A tryptophan on one of the target's helices is the landmark of this site, with leucines and charged residues nearby and a strand running alongside. The target is a minor tail protein from Weiservirinae, or possibly one domain of it.

Target sequence: MAYSKTYRTIVPVEPGTDFDLLLWLTRESFERRAEGDALRIVEFEHRTVSPDDLPPKAAKQLGRPLTDFEWFEFTGVARRA

The binder is a nanobody of 119 residues, starting from this sequence: QVKLEESGGGLVQAGRSLRLSCAASEHLEKYEFLGWFRQAPGKERESVAVISASGSSTSYADSVKGRFTISRDNAKKTLYLQMNSLKPEDTAVYYCAAISTGDIWVFSWGQGTQVTVSS

Here is the predicted structure of the unmutated complex.
Amino acid sequence: MAYSKTYRTIVPVEPGTDFDLLLWLTRESFERRAEGDALRIVEFEHRTVSPDDLPPKAAKQLGRPLTDFEWFEFTGVARRA
Amino acid sequence: QVKLEESGGGLVQAGRSLRLSCAASEHLEKYEFLGWFRQAPGKERESVAVISASGSSTSYADSVKGRFTISRDNAKKTLYLQMNSLKPEDTAVYYCAAISTGDIWVFSWGQGTQVTVSS
Repeated sequence: MAYSKTYRTIVPVEPGTDFDLLLWLTRESFERRAEGDALRIVEFEHRTVSPDDLPPKAAKQLGRPLTDFEWFEFTGVARRA
Repeated sequence: QVKLEESGGGLVQAGRSLRLSCAASEHLEKYEFLGWFRQAPGKERESVAVISASGSSTSYADSVKGRFTISRDNAKKTLYLQMNSLKPEDTAVYYCAAISTGDIWVFSWGQGTQVTVSS
């Protein structure tokens, strides 16, 4: 029986945003979620995402064209501490 | 639909201090992160300072560490940026931001307040 959980989020980033800040923000967010699940983050990855692969709701949530942003998917794997 | 309104900008001499305020239309606790960003003429917007919902975690740009302090007053729904030892290179429009997290993150921005630092 596996005691792990995977967290994923998609982040729209304005051009020129400090990538180290983006890493810090997403890591903090995942660590808080993992703490609530009594787990801790053991793997943390990111990749670029094409606007064509985004969920249909993305444009509506932002109210701006998806091409205004660079898009990243962040993934965190959490396991029992 | 959160409205963010910055105030406190202006013209100030180098070496002096200024405090920016950002009034929010919603409880600040709804947002996992709140922050200050700035954009100088001809440059891209950059992060200045970010604070977590609990207030226990902060991140500062290297160029402002030791001089700027982010803080929040949840009762007043207000985010602050204390800017000490101002330099001409701090001249920019400063924006307040609130970050809703989830499957897709949403950044909400204020209109900006101009800070001009004269030498």

Both chains are numbered sequentially, with no antibody numbering scheme. All structures and binding effects here are computed, not measured.

At the start, the binder's CDR1 and CDR2 loops lie against the helix bearing the target's Trp24, while CDR3 pairs with the target's strand at Thr9 and Ile10. Each mutant is built on the best design so far and compared with it.

## Ile104 to Pro

If Ile104 to Pro is introduced into CDR3, binding is predicted to weaken sharply. Isoleucine packs against the target's Lys57 and Ala58, and proline against its Ala58 and Trp71. Next door, the binder's Asp103 loses its backbone hydrogen bonds to the target's Thr9 and Ile10, suggesting that the rigid proline ring disturbs the strand pairing.

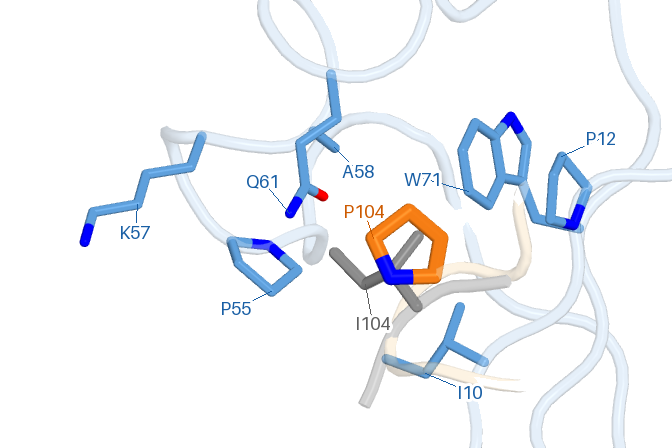
Ile104 to Pro near the target's Ile10, Lys57, Ala58 and Trp71, with the old side chain gray, the new one orange and target residues blue. In every panel, a dashed line is a polar contact in that particular model; only those that persist from model to model count as bonds in the text.

## Ser57 to His

According to the prediction, Ser57 to His makes the binder worse at holding the target. This CDR2 serine touches the target's Trp24 and hydrogen-bonds to its Glu28. Histidine gives up both for contact with the target's Arg32, apparently a poor exchange.

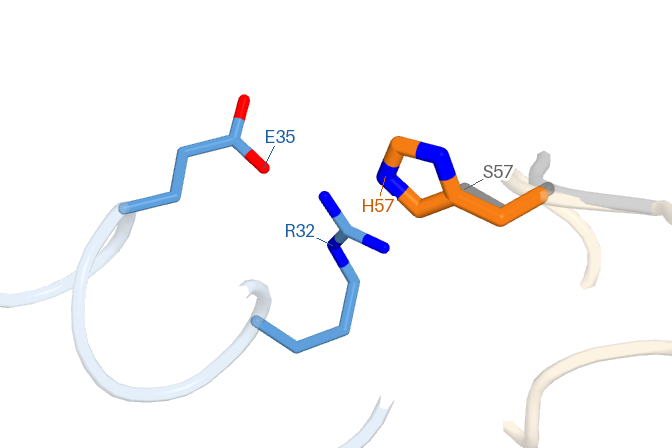
Ser57 to His near the target's Arg32 and Glu35, with the old binder laid onto the new pose.

## Ile104 to Tyr

The Ile104 to Tyr form is expected to perform worse than the best design so far. Tyrosine keeps the target's Ala58, leaves its Lys57 and reaches its Ile10 and Pro55. As with proline, new neighbors bring no benefit, so isoleucine's shape may simply fit better.

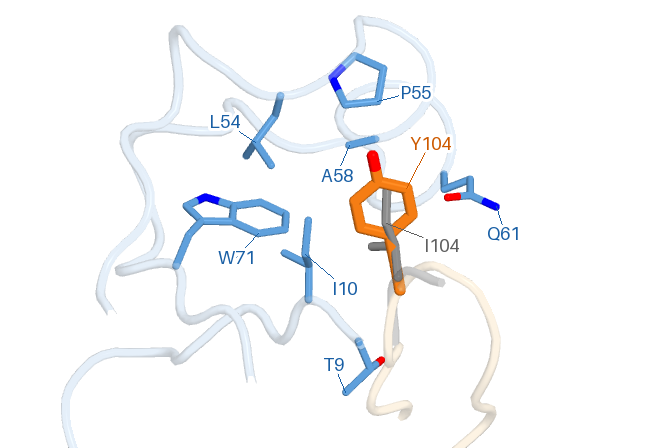
Ile104 to Tyr among the target's Ile10, Pro55 and Ala58.

## Thr58 to Trp

In the Thr58 to Trp mutant, modelled recognition of the target is essentially intact. Either side chain at this CDR2 position only grazes the target's Trp24, so the extra bulk has little to act on. Threonine stays.

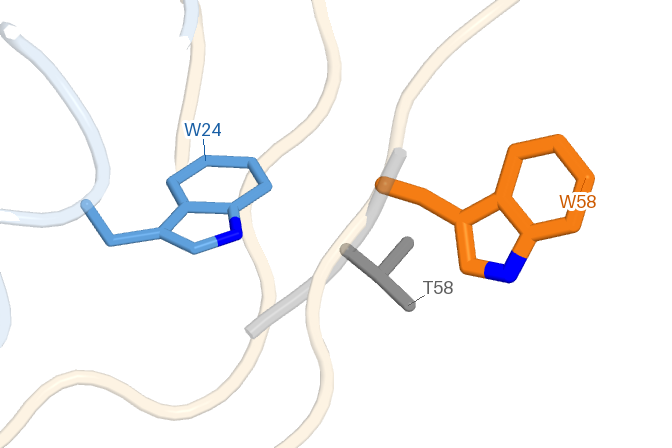
Thr58 to Trp beside the target's Trp24.

## Phe33 to Tyr and Val50 to Ile

Should Phe33 to Tyr and Val50 to Ile both be made, predicted recognition deteriorates. In CDR1, tyrosine gains a hydrogen bond to the backbone of the target's Ser29 but loses phenylalanine's contact with its Trp24. The binder's Glu32 also lets go of that serine. In CDR2, isoleucine meets the target's Trp24 as valine does. The CDR1 rearrangement is a plausible cause, but neither mutation is tested alone.

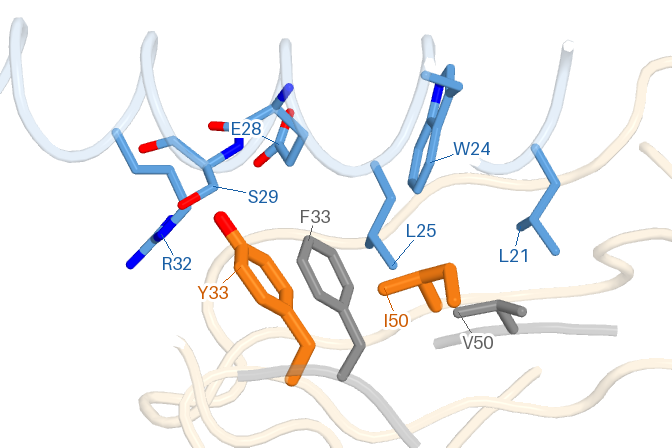
Phe33 to Tyr and Val50 to Ile around the target's Trp24, Leu25, Glu28 and Ser29.

## Ser57 to Asp

With Ser57 to Asp, computed binding becomes much weaker. Aspartate forms a salt bridge with the target's Arg32 but, like histidine, abandons its Trp24 and Glu28. Repulsion from that glutamate may add to the cost. A new salt bridge need not repay the contacts it displaces.

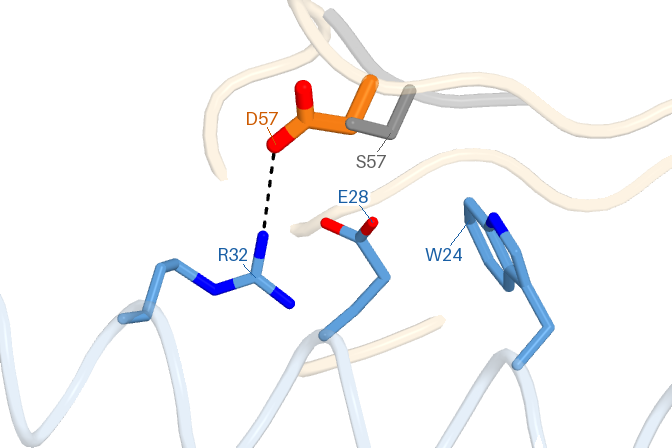
Ser57 to Asp with the target's Trp24, Glu28 and Arg32.

## Ser52 to Trp

The prediction is that Ser52 to Trp loosens the binder's hold. This CDR2 serine hardly reaches the target's Arg32, whereas tryptophan rests on both Arg32 and Glu28. Meanwhile, the binder's Phe33 loses the target's Glu28, and its Glu32 stops packing against the target's Ser29. The large ring probably crowds CDR1.

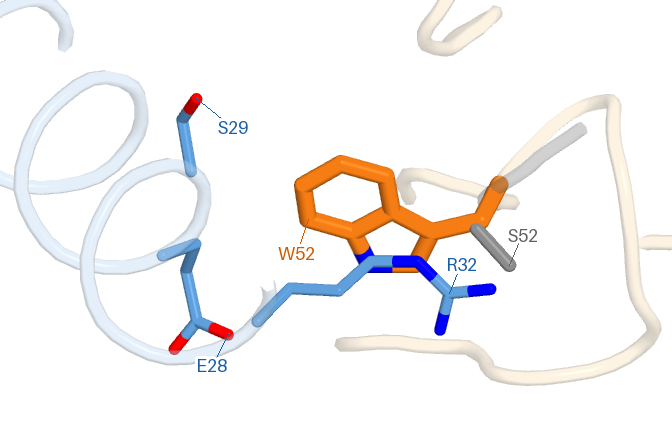
Ser52 to Trp near the target's Glu28, Ser29 and Arg32, with the old binder laid onto the new pose.

## Ser57 to Arg

The Ser57 to Arg form is predicted to outperform the best design so far, and is carried forward. Arginine keeps the contact with the target's Trp24 and replaces serine's hydrogen bond to the target's Glu28 with packing and a salt bridge. Its long chain and positive tip seem to suit an aromatic ring beside an acid. The binder's framework also gains contacts with the target's Pro15 and Gly16.

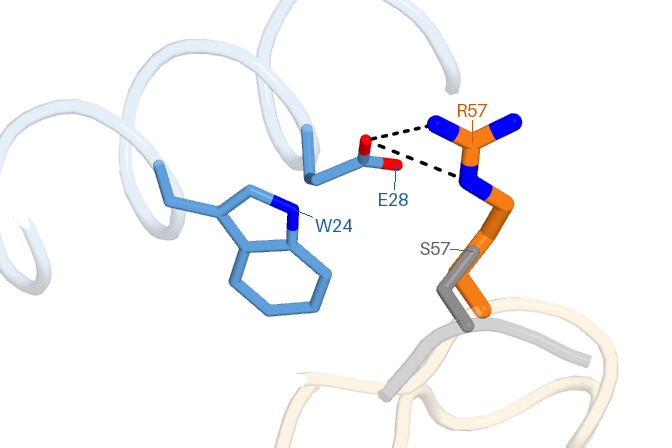
Ser57 to Arg against the target's Trp24 and Glu28.

## Ile99 to Leu

In the Ile99 to Leu mutant, computed recognition is far poorer. This CDR3 isoleucine sits against the target's Leu25, which leucine scarcely reaches, and the framework contacts rearrange. The two side chains are isomers, so the position of the branch appears to matter.

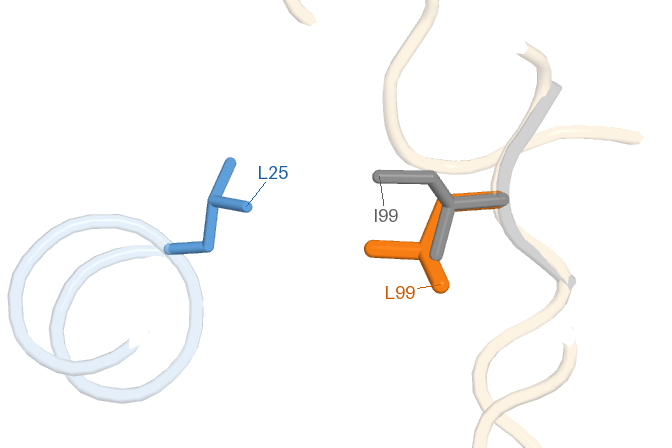
Ile99 to Leu next to the target's Leu25.

## Phe33 to Lys and Val106 to Gln

Should Phe33 to Lys and Val106 to Gln be combined, recognition is expected to deteriorate greatly. Lysine trades packing on the target's Trp24, Leu25 and Glu28 for a salt bridge to that glutamate. In CDR3, glutamine leaves the target's Leu62 and hydrogen-bonds to the backbone of its Gln61. The whole binder shifts. Lost hydrophobic packing is a likely cause, though the blame cannot be divided between the mutations.

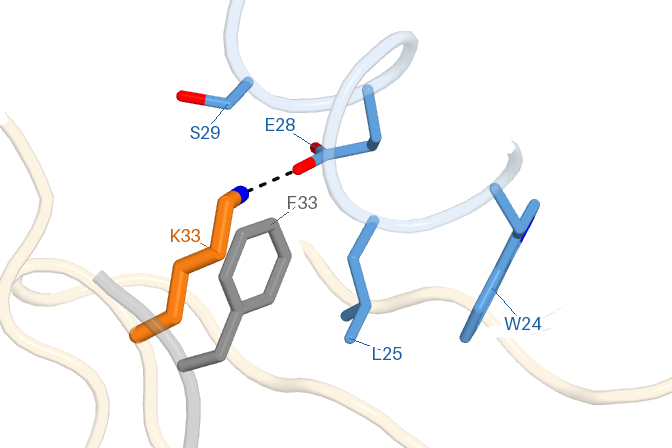
Phe33 to Lys by the target's Trp24, Leu25, Glu28 and Ser29.

## Glu32 to His

If Glu32 to His is introduced into CDR1, predicted binding falls steeply. Glutamate packs against the target's Ser29 and hydrogen-bonds to it, while histidine finds no stable partner. The acid seems to anchor this edge of the interface.

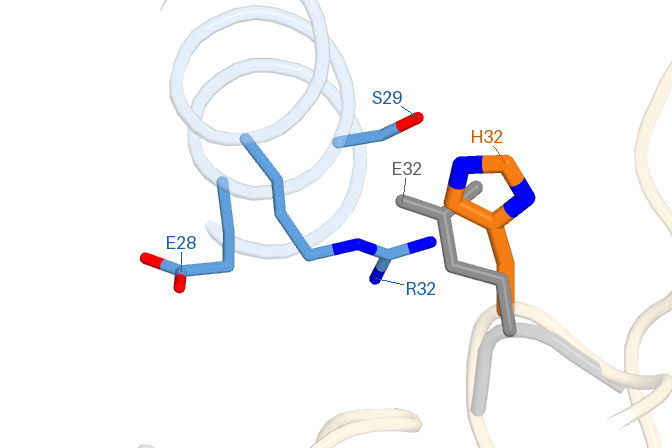
Glu32 to His near the target's Glu28, Ser29 and Arg32.

## Arg57 to Phe and Phe107 to Ile

According to the prediction, Arg57 to Phe with Phe107 to Ile leaves the binder far worse at holding the target. At position 57, phenylalanine still covers the target's Trp24 and Glu28 but cannot form the salt bridge. In CDR3, position 107 loses the target's Glu14 and only brushes its Pro12 and Leu22. Losing the charge pair fits the earlier results, but either mutation could be responsible.

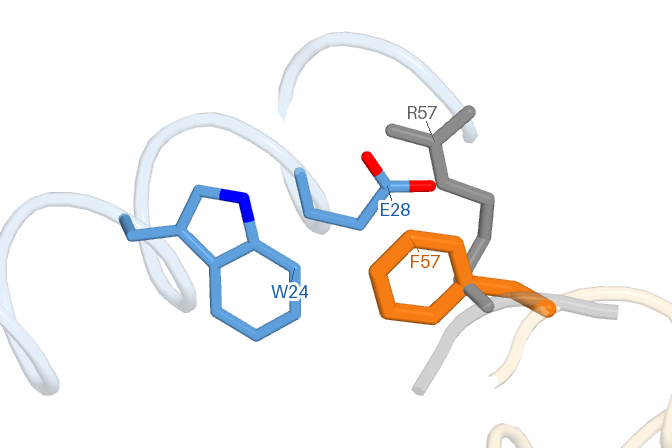
Arg57 to Phe against the target's Trp24 and Glu28.

## Trp105 to Leu

The Trp105 to Leu form is modelled as performing better than the best design so far, and replaces it. This CDR3 tryptophan spans the target's Thr9, Val11, Leu25, Thr26 and Ser29 and hydrogen-bonds to that first threonine. Leucine keeps only the packing on the target's Val11 and Leu25 and the backbone pairing with its Ile10.

Around it, the binder's Thr101 gains a hydrogen bond to the target's Ser29, and its Ile104 reaches the target's Pro12. The smaller side chain may let the loop settle more comfortably. The framework contacts that arrived with Arg57 disappear, so they seem dispensable.

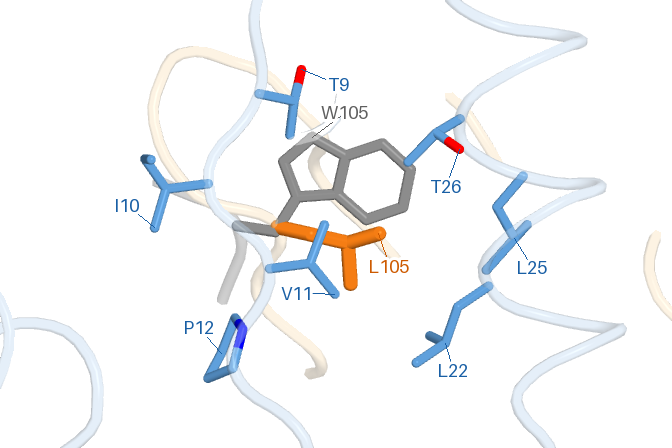
Trp105 to Leu among the target's Thr9, Ile10, Val11, Leu25 and Thr26.

## Ser59 to Leu and Thr101 to Val

In the mutant combining Ser59 to Leu and Thr101 to Val, predicted recognition is better, and both are kept. In CDR2, leucine offers the target's Trp24 more hydrophobic surface than serine does. In CDR3, valine gives up threonine's hydrogen bonds to the target's Thr9 and Ser29 but packs against both, while its backbone bonds to the target's Arg33. The binder's Leu105 also reaches the target's Leu22. Improved nonpolar packing may explain the gain, which can be credited only to the pair.

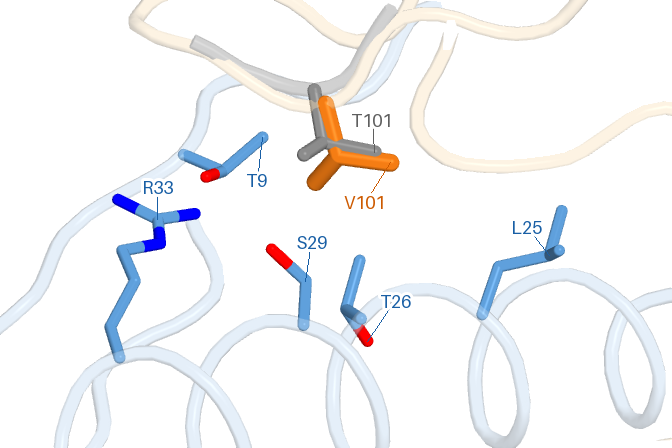
Thr101 to Val near the target's Thr9, Ser29 and Arg33.

## Thr58 to His

Should Thr58 to His be made, computed recognition continues almost unaltered. Histidine, like threonine and tryptophan, merely skims the target's Trp24, so this position seems to contribute little. Threonine is retained.

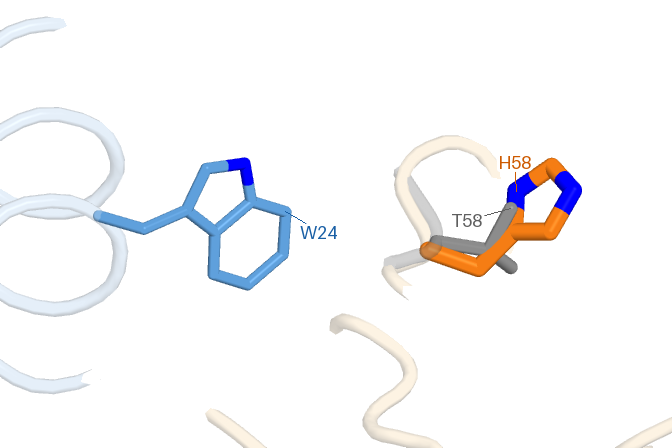
Thr58 to His beside the target's Trp24.

## Val50 to Tyr

If Val50 to Tyr is introduced, binding is expected to weaken greatly. Valine touches the target's Trp24, whereas tyrosine extends to its Leu21 and Leu25. The binder's framework residue Phe37 loses the target's Leu21, and its Ile104 loses the target's Pro12. The ring probably intrudes on space that is already well filled.

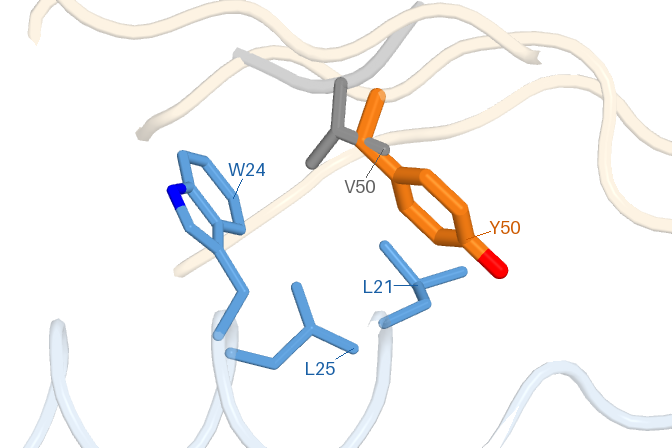
Val50 to Tyr among the target's Leu21, Trp24 and Leu25.

## What the predictions favor

The best design overall carries Ser57 to Arg, Ser59 to Leu, Thr101 to Val and Trp105 to Leu. It is predicted to bind far better than the starting nanobody, with a confidently modelled interface.

Final sequence: QVKLEESGGGLVQAGRSLRLSCAASEHLEKYEFLGWFRQAPGKERESVAVISASGSRTLYADSVKGRFTISRDNAKKTLYLQMNSLKPEDTAVYYCAAISVGDILVFSWGQGTQVTVSS

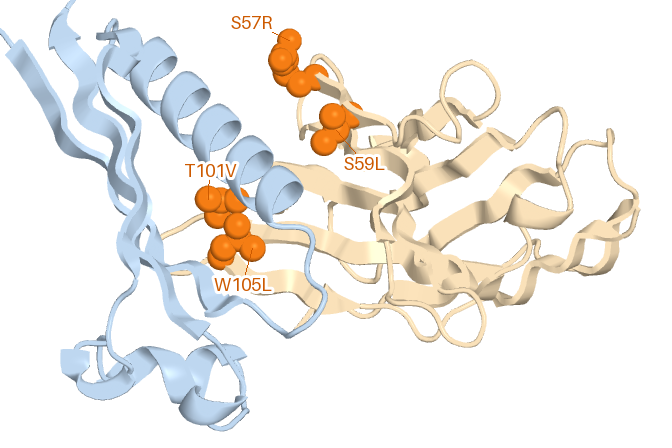
The final complex, with the target pale blue, the binder pale orange and side chains that differ from the start as orange spheres.

The predictions favor a snug hydrophobic cover for the target's Trp24 and Leu25, supplied by the binder's Phe33, Val50, Leu59 and Ile99. At its edge, they favor arginine at binder position 57 to pair with the target's Glu28. They also favor glutamate at binder position 32, which in the final model meets the target's Ser29 and forms a salt bridge with its Arg32.

In CDR3, the preferred design keeps the backbone pairing with the target's Thr9 and Ile10 and uses moderately sized aliphatic side chains: Val101, Ile104, Leu105 and Val106. Binder position 58 appears tolerant.

The results argue against proline in that paired stretch, bulky rings at binder positions 50, 52, 104 and 105, leucine at 99, and polar contacts gained at the expense of existing packing.